Client: This site on a Roadblock/LAMTOR2 domain-containing protein from Verrucomicrobiota mixes oily side chains with glutamates. How does a nanobody cover the first while accommodating the second?

Target: MFENIELSELEERGFIGAIACSSNGTVIESTSDDLEVFGSVLSYISQVADMIGEPFGMDSIEEVHLESANTKAVCIPQEEECLGMLCHSRANVDEILGELLT

Starting nanobody: QVQLQESGGGVVGPGGSLRLACAFSGRSLRFFPMAWFRQTPGEERDFVAAIKANGGSTSYGDFVEGRFTITRDNAKNTVNLQMNFLKPEDTADYYCAAKSILSKDPDELYWGQGTQVTVSS

Consultant: Nonpolar groups gain from burial, while charges need water or a partner. Every structure and binding outcome here is a computed prediction, with nothing measured. Numbering is sequential along each chain, with no antibody scheme.

Initially, the binder's CDR1 sets Phe31 against target Ile76 and Leu83, while its Arg27 forms salt bridges with target Glu29 and Glu81. In CDR3, Ile101 meets the target's helical Leu100 and Leu101, and Leu102 rests on its strands. Several binder residues surround target Phe2.

Client: Each step modifies the best design so far, the parent. What do the substitutions M34H and I101A do?

Consultant: Predicted affinity falls. Binder position 34 only grazes target Phe2 either way, but alanine at 101 gives up most of the packing against target Leu100 and Leu101, a plausible cost. The binder's Lys99 also loses two hydrogen bonds to the target backbone.

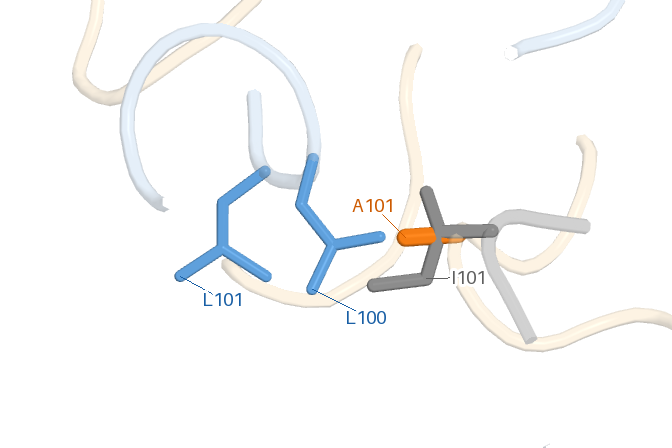
I101A beside target Leu100 and Leu101, with the old side chain gray, the new one orange and target residues blue. Here and below, any dashes link polar atoms that lie close in one sampled model; the text counts only contacts that most of the models share.

Client: What about R30D with A50I?

Consultant: The pair comes out behind in the prediction. Binder Asp30 adds a hydrogen bond to target Gln78, and Ile50 in CDR2 now packs against target Phe2. However, the binder loses contacts with target Cys82, Leu101 and Thr102, which may outweigh those gains.

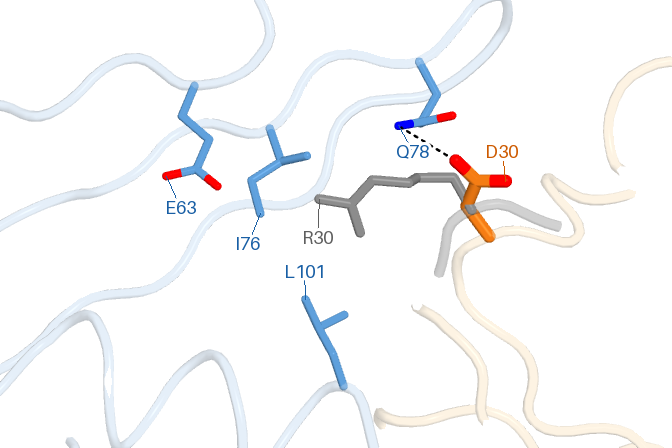
R30D with target Glu63, Ile76, Gln78 and Leu101.

Client: And F31W with L102R?

Consultant: That variant is predicted to bind far more weakly. No reliable complex emerges, so I can only reason from the parent. Tryptophan may crowd the space by target Ile76 and Leu83, while arginine brings a charge where leucine covers target Ala18, Ile19 and Ala20.

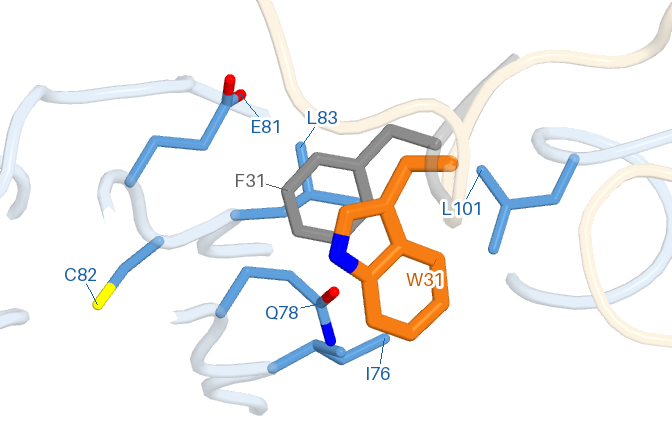
F31W laid onto the parent's pose, with target Ile76, Gln78, Glu81, Cys82, Leu83 and Leu101.

Client: How do I101L and L102S fare?

Consultant: Predicted affinity decreases sharply, and the binder's placement is uncertain. Leucine keeps position 101 nonpolar, though differently branched. Serine at 102 is small and polar, and probably cannot replace leucine's broad contact with the target's strands.

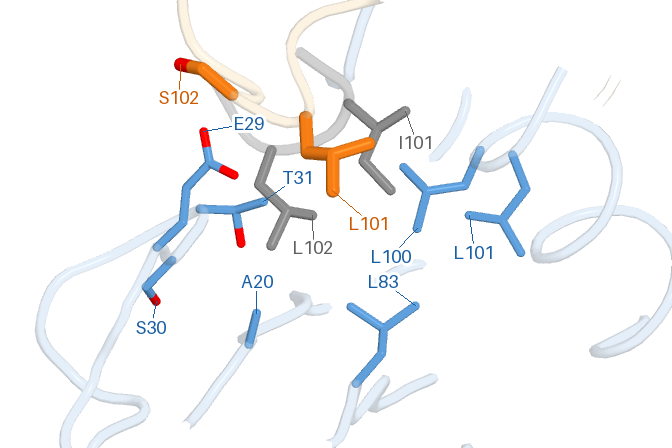
L102S and I101L laid onto the parent's pose, with target Ala20, Glu29, Thr31, Leu83, Leu100 and Leu101.

Client: What happens with R30G and S100I?

Consultant: They underperform in silico. Binder Gly30 hardly reaches target Gln78, and Ile100 has no hydroxyl to keep serine's hydrogen bond to target Glu29. The binder's Leu102 also leaves target Ala20. Any of these losses could contribute.

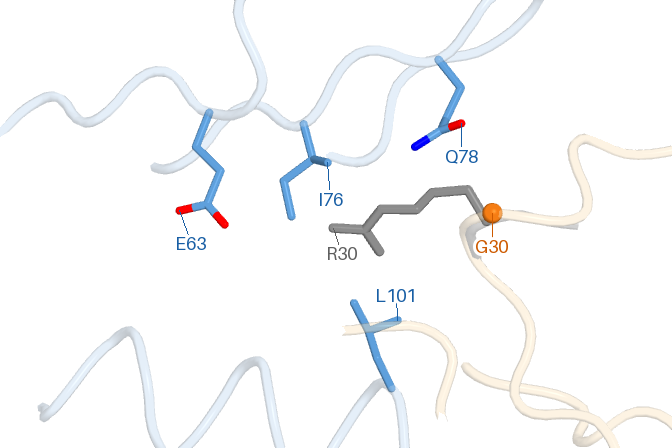
R30G with target Glu63, Ile76, Gln78 and Leu101.

Client: And F31I together with K52W?

Consultant: Predicted affinity falls steeply. Binder Ile31 keeps only target Leu83, whereas the ring also reaches Ile76, Gln78, Glu81 and Cys82. In CDR2, Trp52 trades target Thr102 for Glu3 and Ile5. The shrunken contact at 31 suggests that being nonpolar is not enough there.

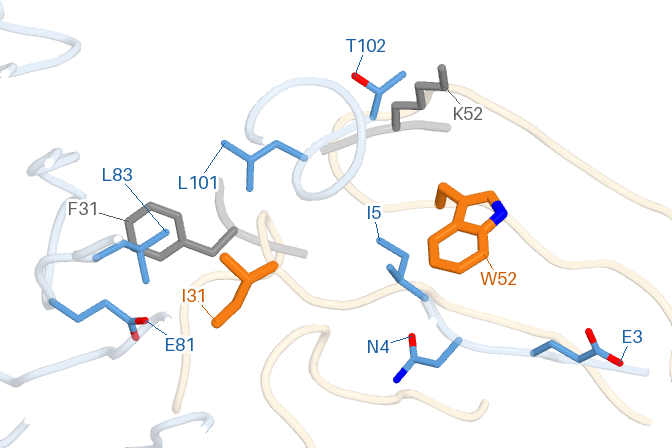
F31I and K52W with target Glu3, Ile5, Glu81, Leu83, Leu101 and Thr102.

Client: What about two aspartates, I101D and S103D?

Consultant: They come out far behind in the prediction, without a dependable binding arrangement. Judging from the parent, one puts a charge against target Leu100 and Leu101, and the other puts an acid near target Glu29. Costly burial and repulsion are both plausible.

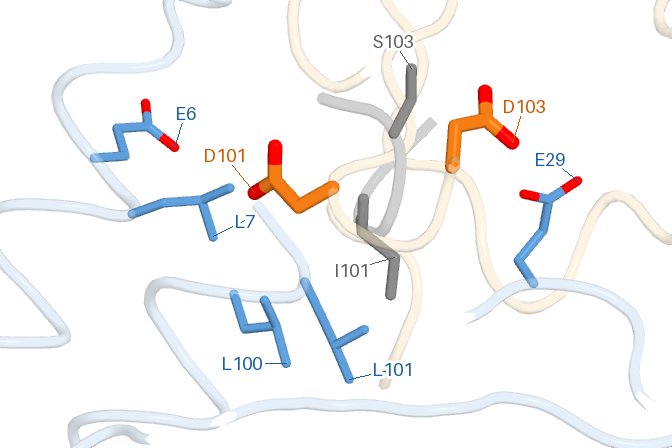
I101D and S103D with target Glu6, Leu7, Glu29, Leu100 and Leu101.

Client: How about K52I with L109I?

Consultant: Predicted affinity rises, and this becomes the parent. Binder Ile52 still meets target Thr102, and Ile109 in CDR3 still meets target Phe2. Elsewhere, the binder's Ala97 gains Phe2 and its Ile101 gains target Leu83, though some contacts vanish and its Glu108 approaches target Glu29. Shedding lysine's charge or repacking CDR3 may help, but the two cannot be separated.

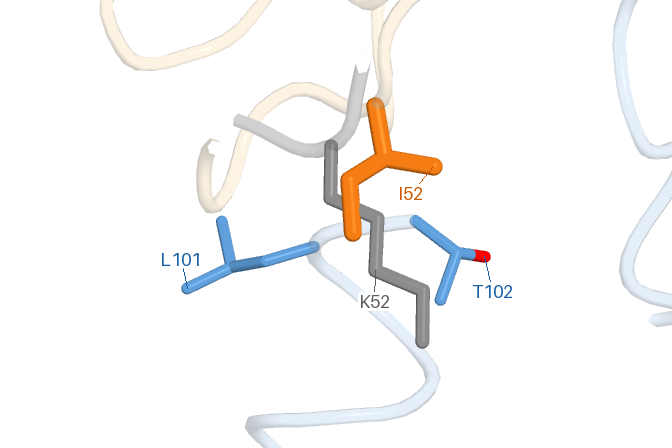
K52I with target Leu101 and Thr102.

Client: What do F31T and P106F do on that parent?

Consultant: The result is predicted to bind much more weakly. In CDR3, Phe106 finds new packing on target Ile5, Leu7, Thr31 and Leu100. But binder Thr31 retains only target Leu83, and neighboring Ser28 loses its backbone hydrogen bond to target Glu81. The added ring apparently cannot compensate for a loosened CDR1.

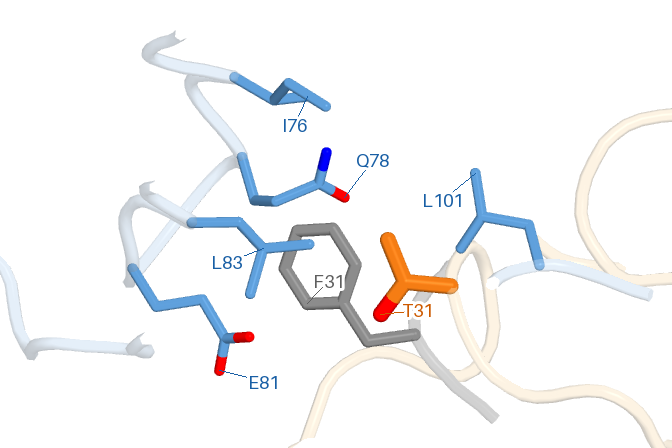
F31T with target Ile76, Gln78, Glu81, Leu83 and Leu101.

Client: And S28H with K104Y?

Consultant: Predicted affinity decreases greatly. Binder His28 keeps the backbone bond to target Glu81, adds a hydrogen bond to Gln78 and reaches Glu79. Tyr104 in CDR3 exchanges target Thr31 for Asn4 and Leu7. These contacts do not explain the drop, although a positive charge is lost against an acidic target.

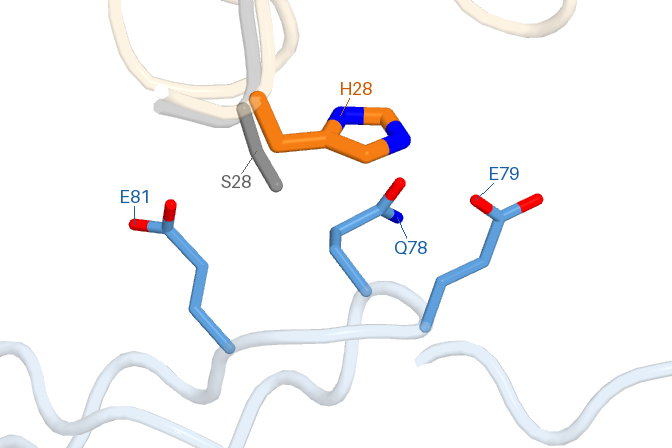
S28H with target Gln78, Glu79 and Glu81.

Client: What comes of S28L and A50R?

Consultant: The combination underperforms badly in silico. Binder Leu28 keeps serine's contacts, and Arg50 gains a salt bridge to target Glu3, but the binder's Ile101 loses target Leu83. Leucine may suit its polar neighbors poorly, and an extra salt bridge evidently guarantees nothing.

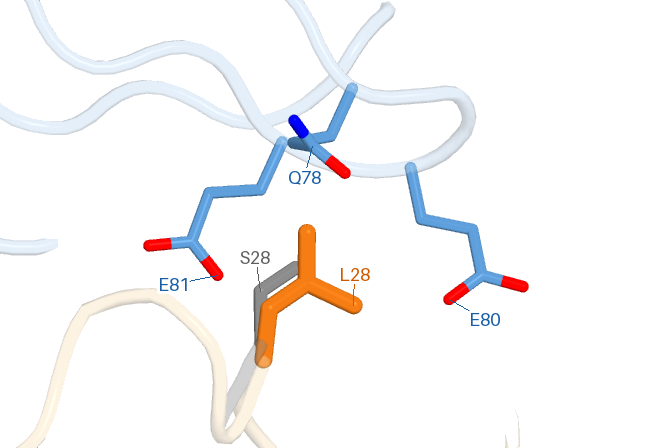
S28L with target Gln78, Glu80 and Glu81.

Client: What about F31Y and L102I?

Consultant: Predicted affinity falls a long way. Binder Tyr31 keeps the ring's packing and adds hydrogen bonds to the backbone of target Ile76, Glu81 and Leu83. Ile102, however, loses target Ile19 and Leu83, and the binder's Asn54 loses its backbone bond to target Leu101. Leucine's shape may matter, or tyrosine's hydroxyl may be costly to bury.

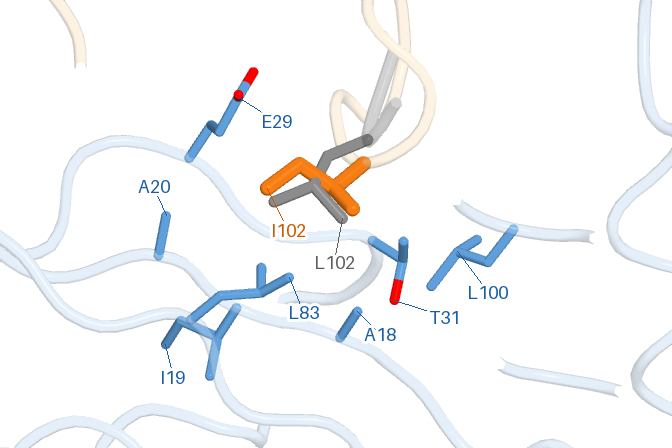
L102I with target Ala18, Ile19, Ala20, Glu29, Thr31, Leu83 and Leu100.

Client: And I52T with P106N?

Consultant: This pair outperforms the parent in silico and replaces it. Binder Thr52 keeps target Thr102 and adds Glu3, polar company for its hydroxyl. Asn106 makes no lasting contact, but binder Lys104 shifts from target Thr31 to Ile5 and Leu7 and hydrogen-bonds to the backbone of target Leu100. The binder's Glu108 no longer sits close to target Glu29. Removing proline may let CDR3 settle, though neither substitution is tested alone.

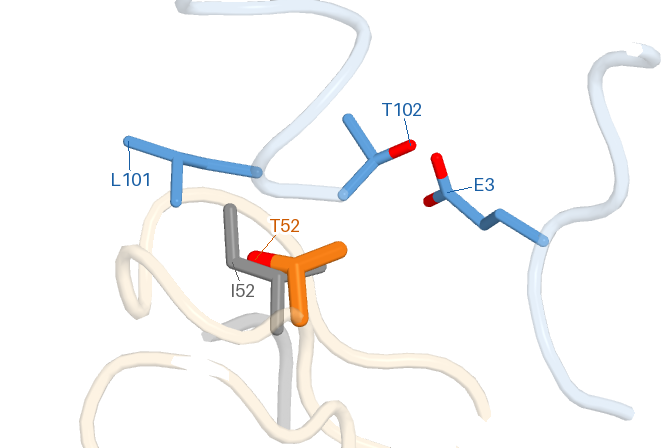
I52T with target Glu3, Leu101 and Thr102.

Client: How do R30S and K99V compare with that parent?

Consultant: They come out well behind in the prediction. Binder Ser30 swaps packing on target Gln78 for a hydrogen bond, and Val99 keeps target Phe2. Yet the binder's Pro33, Lys104 and Ile109 each lose a contact. Removing two positive charges may also weaken attraction to this acidic protein.

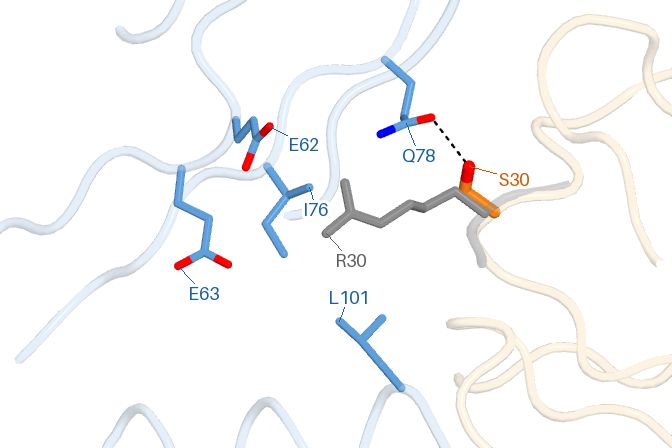
R30S with target Glu62, Glu63, Ile76, Gln78 and Leu101.

Client: What about P33K and D105P?

Consultant: Predicted affinity decreases. Lys33 in CDR1 gains hydrogen bonds to target Glu3, Asn4 and Thr102. In CDR3, Pro105 removes an acid near target Glu6, but also the packing and backbone hydrogen bond at target Leu7. Binder Lys104 lets go of target Ile5 and Leu7 too, so Asp105 may help hold this loop in place.

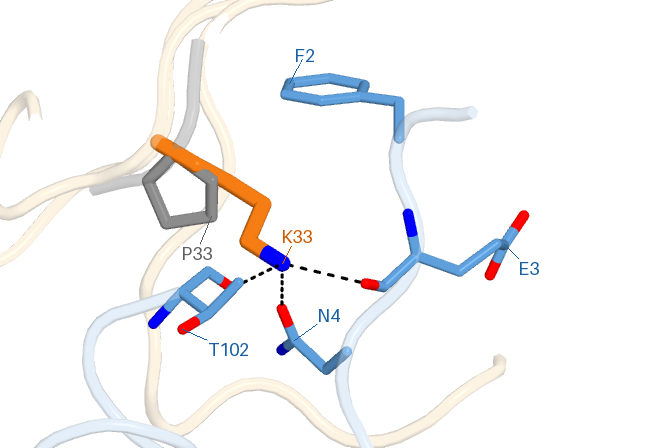
P33K with target Phe2, Glu3, Asn4 and Thr102.

Client: And R30K with I109F?

Consultant: The variant is predicted to bind far more weakly. Binder Lys30 still meets target Gln78, and Phe109 still meets target Phe2, but the whole nanobody shifts. Its Asn54 loses target Leu101, backbone bond included, and its Phe47 loses target Met1. The bulkier ring may force that movement, though lysine could contribute.

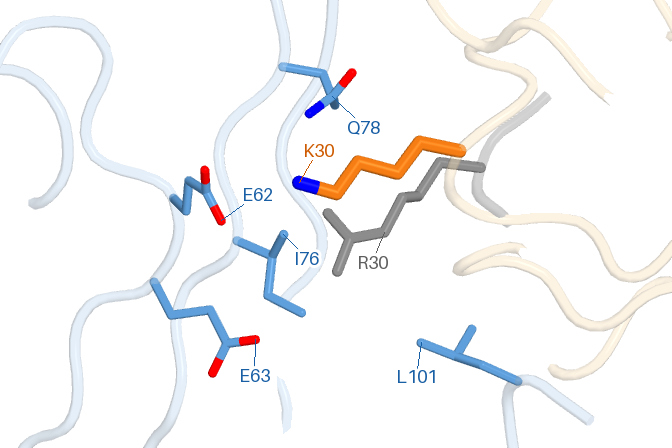
R30K with target Glu62, Glu63, Ile76, Gln78 and Leu101.

Client: Which design is best overall?

Consultant: The one combining K52T, P106N and L109I. Its predicted affinity is far above the starting design's, and its interface is modelled with confidence.

Its sequence: QVQLQESGGGVVGPGGSLRLACAFSGRSLRFFPMAWFRQTPGEERDFVAAITANGGSTSYGDFVEGRFTITRDNAKNTVNLQMNFLKPEDTADYYCAAKSILSKDNDEIYWGQGTQVTVSS

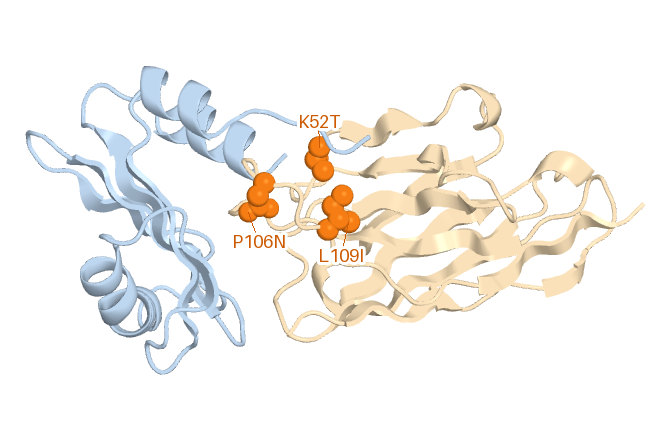
The whole final complex, with the target pale blue, the binder pale orange and side chains that differ from the start as orange spheres.

Client: So what does this target want from a binder?

Consultant: The predictions favor a closely fitted nonpolar core: binder Phe31 against target Ile76 and Leu83, Ile101 against target Leu100 and Leu101, and Leu102 across the target's strands. Every variant altering one of these falls behind, though always with a second substitution. Target Phe2 is covered by binder Pro33, Ala35, Ala97, Lys99 and Ile109.

Around that core, they favor keeping binder Arg27 paired with target Glu29 and Glu81, Ser100 bonded to target Glu29, and a small Ser28 and long Arg30 beside target Gln78. The binder's Ala53 and Asn54 make backbone bonds to target Leu101, while its Lys104 and Asp105 hold target Leu7. Modest, uncharged residues at binder positions 52 and 106 accompany the predicted gains.

They argue against charging or reshaping the core, stripping positive charge from CDR1 and CDR3, and adding bulk or hydrogen bonds at the expense of existing packing.